A lysine projects from a helix of the target, offering a binder both a charged tip and a long, nonpolar stem. Beside it lie a patch of isoleucines and leucines and a neighbouring strand. The target is the GreA/GreB C-terminal transcription elongation factor from Owenweeksia hongkongensis, and the binder is a helical miniprotein of 71 residues.

Target sequence: MNKKELFENLNSILENKISILKEAFAEKREDLLSESKSTAGDKHETGRAMIQLEQEKLSSQLVQLQKQRDMLIRINPKKQCNTVQMGALVETDKGAYFISTGLGQIKHEGSLIFAIAPTSPVAQAMLGKSVNDTFEFNSTKQTIHSIA

Starting binder: MSEEELKKAAKEGLNKFKYSEGAKEMSAEIIAYEALANVINNDPKYKKYKKEIIKILKKYAKEWLEEEKNQ

The predicted pose of the binder on its target:
Amino acid sequence: MNKKELFENLNSILENKISILKEAFAEKREDLLSESKSTAGDKHETGRAMIQLEQEKLSSQLVQLQKQRDMLIRINPKKQCNTVQMGALVETDKGAYFISTGLGQIKHEGSLIFAIAPTSPVAQAMLGKSVNDTFEFNSTKQTIHSIA
Amino acid sequence: MSEEELKKAAKEGLNKFKYSEGAKEMSAEIIAYEALANVINNDPKYKKYKKEIIKILKKYAKEWLEEEKNQ
Repeated sequence: MNKKELFENLNSILENKISILKEAFAEKREDLLSESKSTAGDKHETGRAMIQLEQEKLSSQLVQLQKQRDMLIRINPKKQCNTVQMGALVETDKGAYFISTGLGQIKHEGSLIFAIAPTSPVAQAMLGKSVNDTFEFNSTKQTIHSIA
Repeated sequence: MSEEELKKAAKEGLNKFKYSEGAKEMSAEIIAYEALANVINNDPKYKKYKKEIIKILKKYAKEWLEEEKNQ
């Protein structure tokens, strides 16, 4: 499994998410400007409030995605990891995990990989461990087969 | 492209997002936009169907969040 290609795929996913939320934010801003130019009565103030709330949710999520991207780019995908740590690609008898950001389930080269933050419960169960160590999560025991 | 194919792609994108940390605490709208990114990243051909897919995703995300609250 090629960690550099996985890392590039994760960067692409984050860039797509950021682009999509920026487009959604721009559309809400256009809607808000149309409401302001209308100058209709109280009925339109309720509509403006809903659009502004949606903008705030989009902006907050966009900030979080940008923080995830900033953290991801600090990973050196060429570094070989010998223990489970930030930037490690961990393969077990039950699945594959990339300790990076909590992007969730990723399809890469026909395989499913879980992008997980080091703070997540499943990452905490395996941090610091080495090849052939075991860990338990959700009553399921897993054995680490490789770390890259 | 058929509506059933778009629905399948939307479900796959949402299912991948469900494993994201904090997904249950997001609004259905945010979940839908993030899942749309998964759909397009998996296969860029869906980019031209963004408006159709986002409508499907908003419905599925709302249904998923309601199921989670009832459990």

All structures and binding effects here are model predictions, and experiments might show otherwise.

The binder's second helix lies across that lysine, target Lys17, while its first helix reaches the target strand around Gln105. Each trial makes a mutation in the current lead, which is initially the starting binder.

In trial 1, p.Ser27Trp is predicted to diminish binding greatly. The binder's loop serine only grazes target Lys57, and with tryptophan the binder cannot be placed reliably. So light a contact explains little, though the loop may not accommodate a large ring.

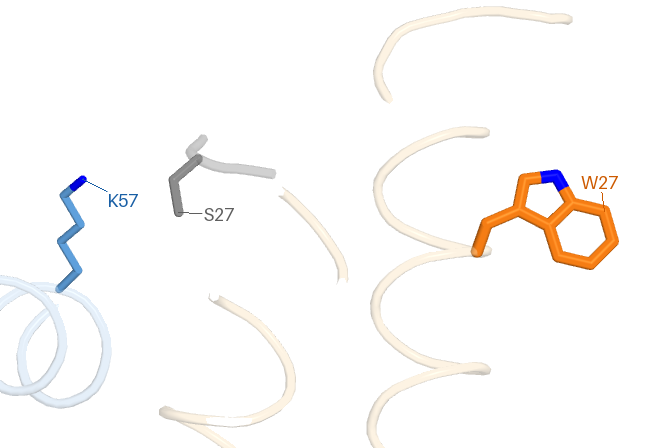
Mutation p.Ser27Trp is overlaid on the earlier pose near target Lys57, with the old side chain gray, the new one orange and the target's residues blue. Each close-up shows one of several predicted models, with close polar atoms joined by dashes; some don't hold up in repeat predictions, and the text doesn't count them.

Trial 2, p.Tyr33Gln, is predicted to be highly deleterious. From the binder's second helix, the tyrosine rests against target Ile20, Ala24 and Leu58. The variant has no dependable pose, probably because a polar amide cannot cover this hydrophobic patch as a ring does.

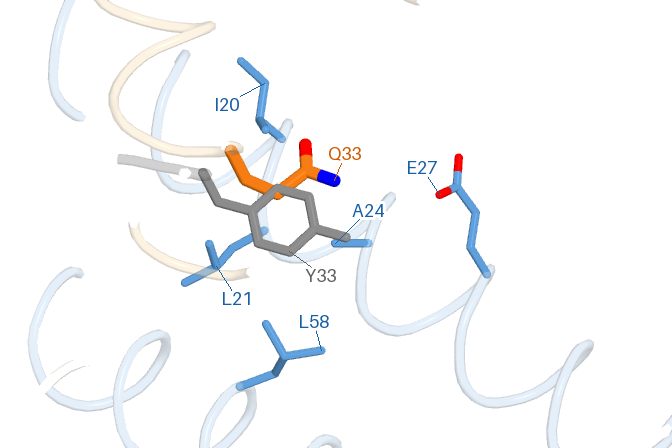
Mutation p.Tyr33Gln is shown with target Ile20, Leu21, Ala24 and Leu58.

With p.Ile30Met in trial 3, predicted affinity decreases sharply. The isoleucine, also on the second helix, nestles against target Lys57, Leu58 and Gln61. Methionine leaves the docking uncertain despite being hydrophobic, which suggests that a compact, branched shape matters.

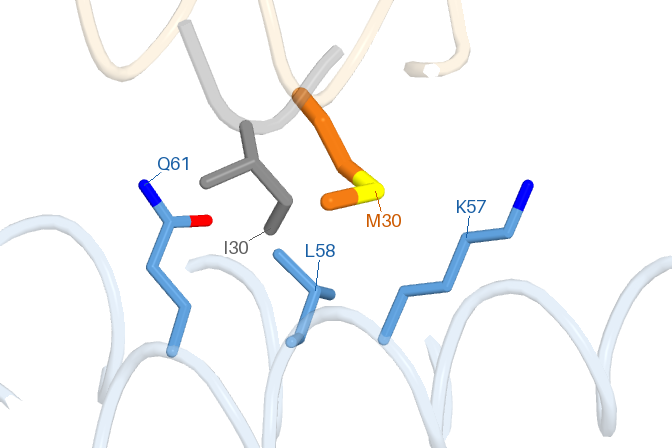
Target Lys57, Leu58 and Gln61 surround p.Ile30Met.

Trial 4 introduces p.Glu34Tyr, which is predicted to be damaging. This second-helix glutamate forms a salt bridge and a backbone hydrogen bond with target Lys17, hydrogen-bonds to target Gln61 and touches target Leu65. Tyrosine gives no reliable pose, plausibly because it adds bulk and removes the complementary charge.

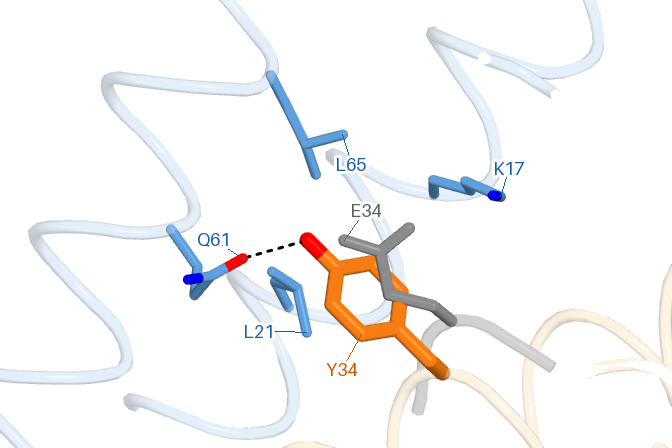
Mutation p.Glu34Tyr appears with target Lys17, Leu21, Gln61 and Leu65.

In trial 5, p.Glu29Asp is predicted to be neutral. Either acid reaches from the second helix to form a salt bridge with target Lys28. The pose shifts, however, exchanging one like-charged target neighbour, Glu54, for Glu27 and Asp31. Binder Lys58 gains a salt bridge to target Glu27 as binder Glu34 loses its own to target Lys17, and binder Tyr33 trades target Leu58 for Glu23 and Glu27. Gains and losses seem to cancel, and the mutation is not kept.

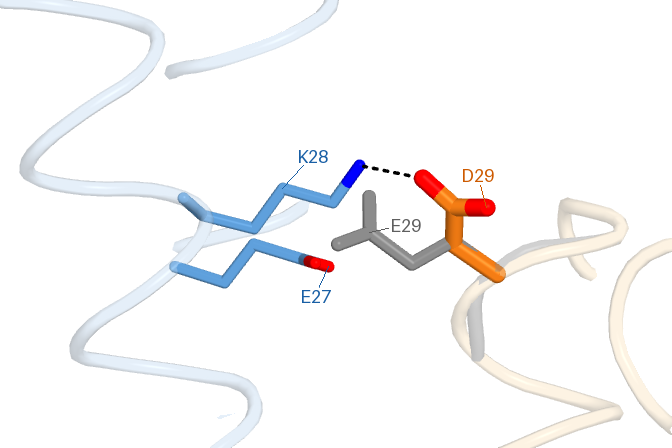
Mutation p.Glu29Asp is shown near target Glu27 and Lys28, with the old binder overlaid on the new pose.

The p.Ile30Phe variant of trial 6 is expected to be a much weaker binder. The isoleucine's fit against target Lys57, Leu58 and Gln61 gives way to an uncertain placement. As with methionine, hydrophobicity apparently cannot compensate for a different shape.

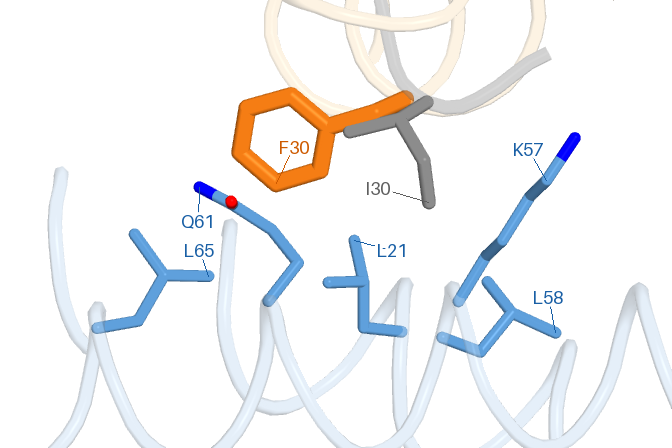
Mutation p.Ile30Phe is overlaid on the earlier pose near target Lys57, Leu58 and Gln61.

Trial 7, p.Ala37Trp, is predicted to be severely damaging. The alanine's methyl group sits where the second helix meets target Lys17. No convincing complex emerges with tryptophan, whose bulk probably holds the helices apart.

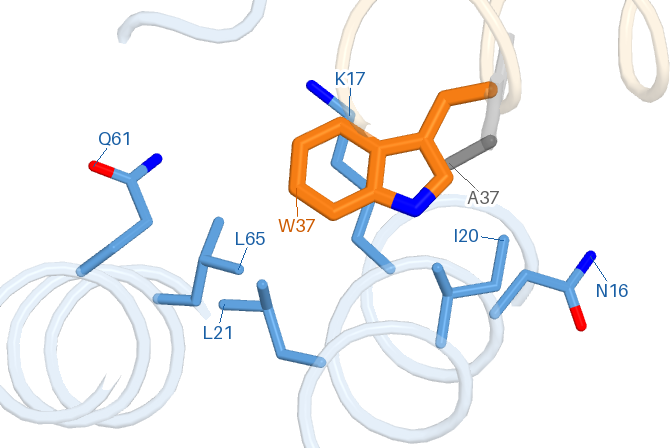
Mutation p.Ala37Trp appears among target Asn16, Lys17, Ile20 and Leu21.

In trial 8, p.Tyr19Thr is predicted to diminish binding. This first-helix tyrosine lies over target strand residues Gly104, Gln105 and Phe114. Threonine is likely too short to span that surface, and the pose becomes doubtful.

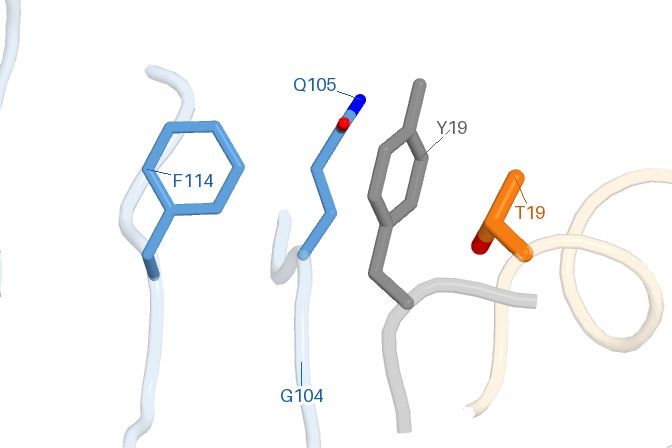
Target Gly104, Gln105 and Phe114 are drawn beside p.Tyr19Thr.

With p.Tyr33Thr in trial 9, predicted affinity decreases steeply. No dependable contacts replace those between the ring and target Ile20, Ala24 and Leu58. Together with the glutamine result, this suggests that the patch needs a broad nonpolar face.

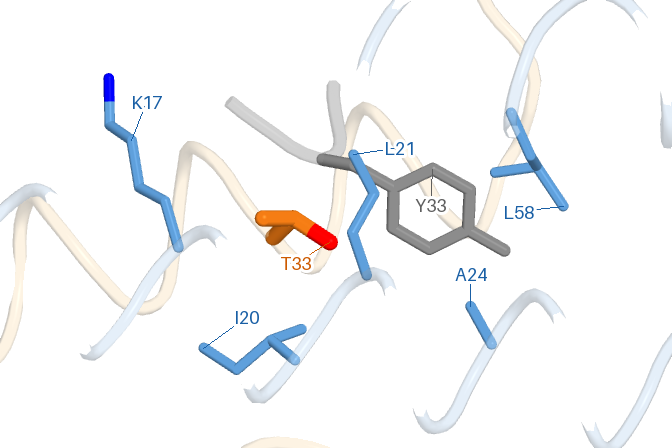
Mutation p.Tyr33Thr is shown with target Ile20, Leu21, Ala24 and Leu58.

Trial 10 makes p.Asn41Asp, which is predicted to be deleterious. The second-helix asparagine hydrogen-bonds to target Ser12 and Asn16 and leans on target Ile13, whereas the variant has no well-defined pose. Aspartate is similar in size, so its charge or its lack of a side-chain hydrogen-bond donor is the likely cause.

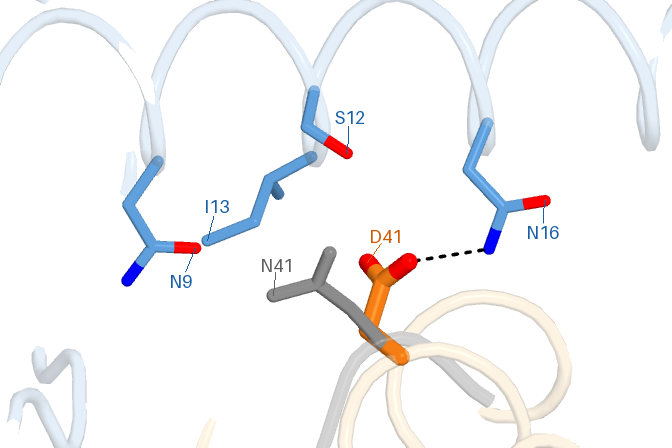
Mutation p.Asn41Asp appears with target Asn9, Ser12, Ile13 and Asn16.

The p.Glu21Ser variant of trial 11 is expected to be a weaker binder. The loop glutamate merely brushes target Gly102, Ala117 and Thr119, yet serine leaves the binder's position unresolved. These contacts do not explain the loss.

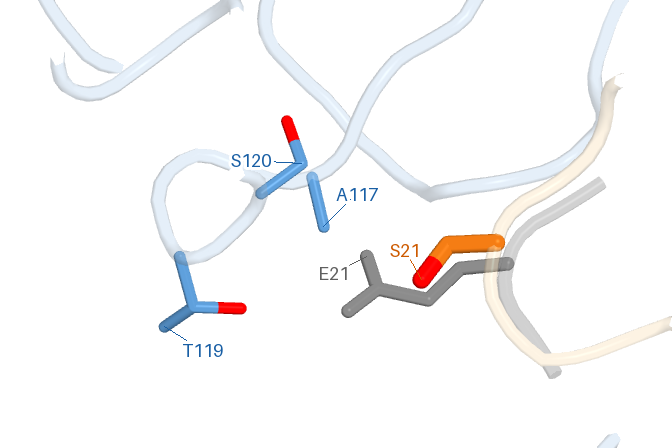
Mutation p.Glu21Ser is overlaid on the earlier pose near target Ala117, Thr119 and Ser120.

In trial 12, p.Lys16Leu is predicted to boost binding greatly. The first-helix lysine makes only glancing contact with target Gln105 and Lys107. Leucine settles against that glutamine, and their backbones form a hydrogen bond, while binder Ser20 gains close contact with target Leu103. Removing a positive charge near target Lys107 may let the helix approach the strand, which would explain how a side-chain change yields a backbone bond. This variant becomes the current lead.

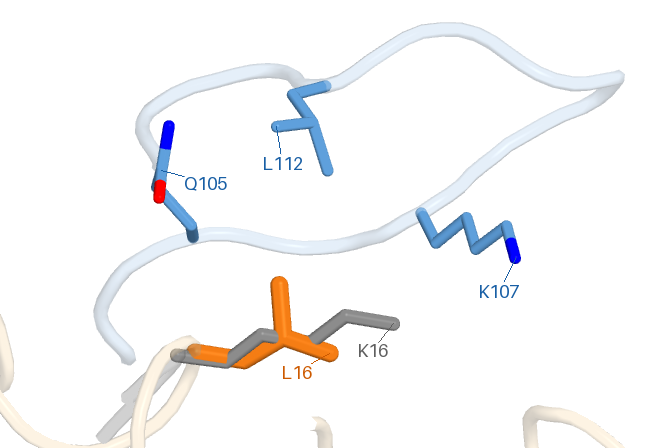
Target Gln105, Lys107 and Leu112 are drawn around p.Lys16Leu.

Trial 13, p.Ser20Ala, is predicted to be tolerated, with little change in binding. The loop serine touches target Leu103 and hydrogen-bonds to its backbone. Alanine keeps only the packing, so the bond seems to contribute little. The current lead retains serine.

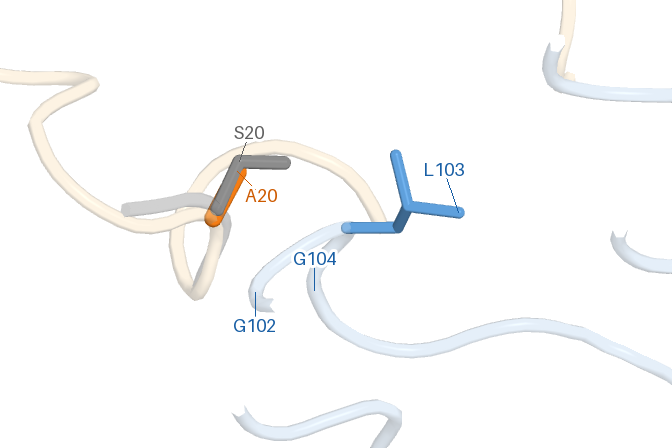
Mutation p.Ser20Ala is shown with target Gly102, Leu103 and Gly104.

With p.Ala37Leu in trial 14, predicted affinity decreases greatly. In the current lead, the alanine fits against target Asn16 and Lys17. Leucine, like tryptophan, yields no trustworthy pose, strengthening the inference that space here is tight.

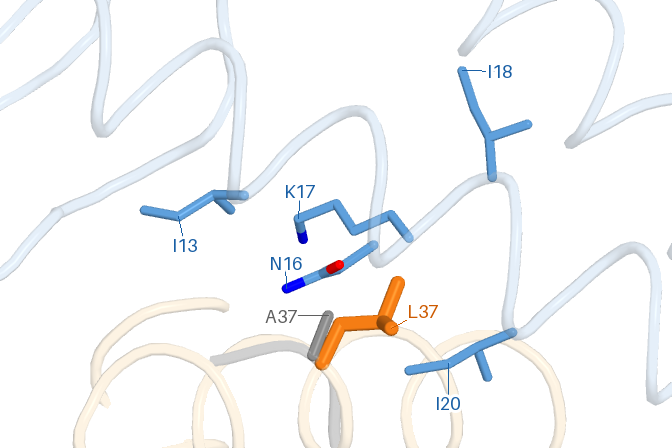
Mutation p.Ala37Leu is overlaid on the earlier pose near target Ile13, Asn16, Lys17 and Ile20.

Trial 15 introduces p.Phe17Gly, which is predicted to be neutral. The binder's first-helix phenylalanine scarcely reaches target Lys17, and glycine makes no lasting contact. Binder Glu34 gains packing against target Lys17, and binder Asn41 a hydrogen bond to target Ser12. Perhaps offsetting this, binder Ser20 loses its bond to target Leu103, and binder Met26 its contact with target Gln61. The mutation is not carried forward.

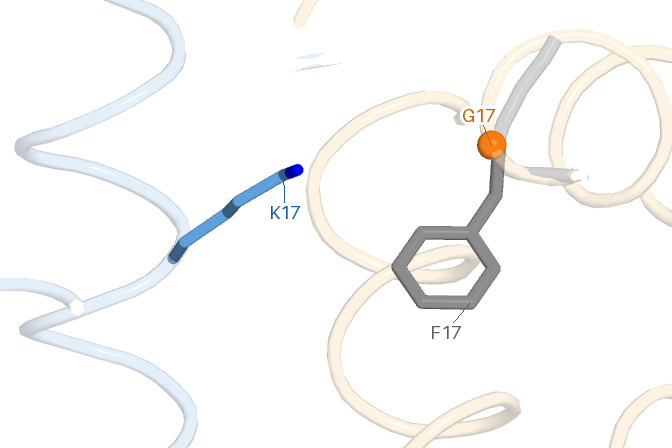
Mutation p.Phe17Gly appears beside target Lys17.

In trial 16, p.Asn38Ile is predicted to be advantageous. The second-helix asparagine only skims target Ile13 and Lys17, whereas isoleucine lies against the lysine, presumably matching its nonpolar stem. Binder Glu34 also gains packing against that lysine, and binder Asn41 gains packing and a hydrogen bond with target Ser12. Similar neighbouring gains accompany the neutral result of trial 15, which points to the isoleucine's own contact as the likelier cause. The mutation is kept.

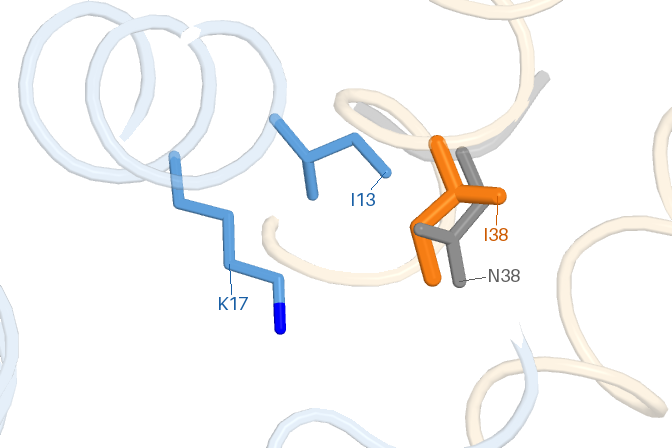
Target Ile13 and Lys17 are drawn beside p.Asn38Ile.

The best design overall is p.Lys16Leu+p.Asn38Ile. Its interface is modelled with confidence, and it is expected to be a much stronger binder than the starting design.

Final binder: MSEEELKKAAKEGLNLFKYSEGAKEMSAEIIAYEALAIVINNDPKYKKYKKEIIKILKKYAKEWLEEEKNQ

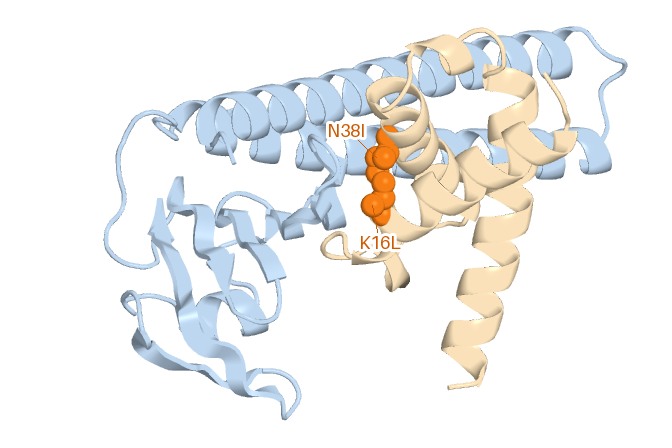
The final complex shows the target in pale blue and the binder in pale orange, with binder Leu16 and Ile38 as orange spheres.

Against this target, the predictions favor a binder that engages both the helical face and the adjacent strand. On the helical face, they favor branched Ile30 and aromatic Tyr33 around target Leu58, and a neutral amide, binder Asn41, near target Ser12. Target Lys17 is best served by a combination of binder residues: Glu34 for its charge, small Ala37 for close approach and nonpolar Ile38 for its stem. At the strand, the predictions favor binder Leu16 and Tyr19 against target Gln105. They also favor retaining binder Glu21, whose backbone bonds to that of target Gly102 in the final model.

Binder positions 17, 20 and 29 accept the replacements tried, without predicted gain. The changes to avoid in the binder are added bulk at 27 or 37, methionine or phenylalanine at 30, loss of the rings at 19 or 33, tyrosine in place of the acid at 34, an acid at 41 and a lysine at 16.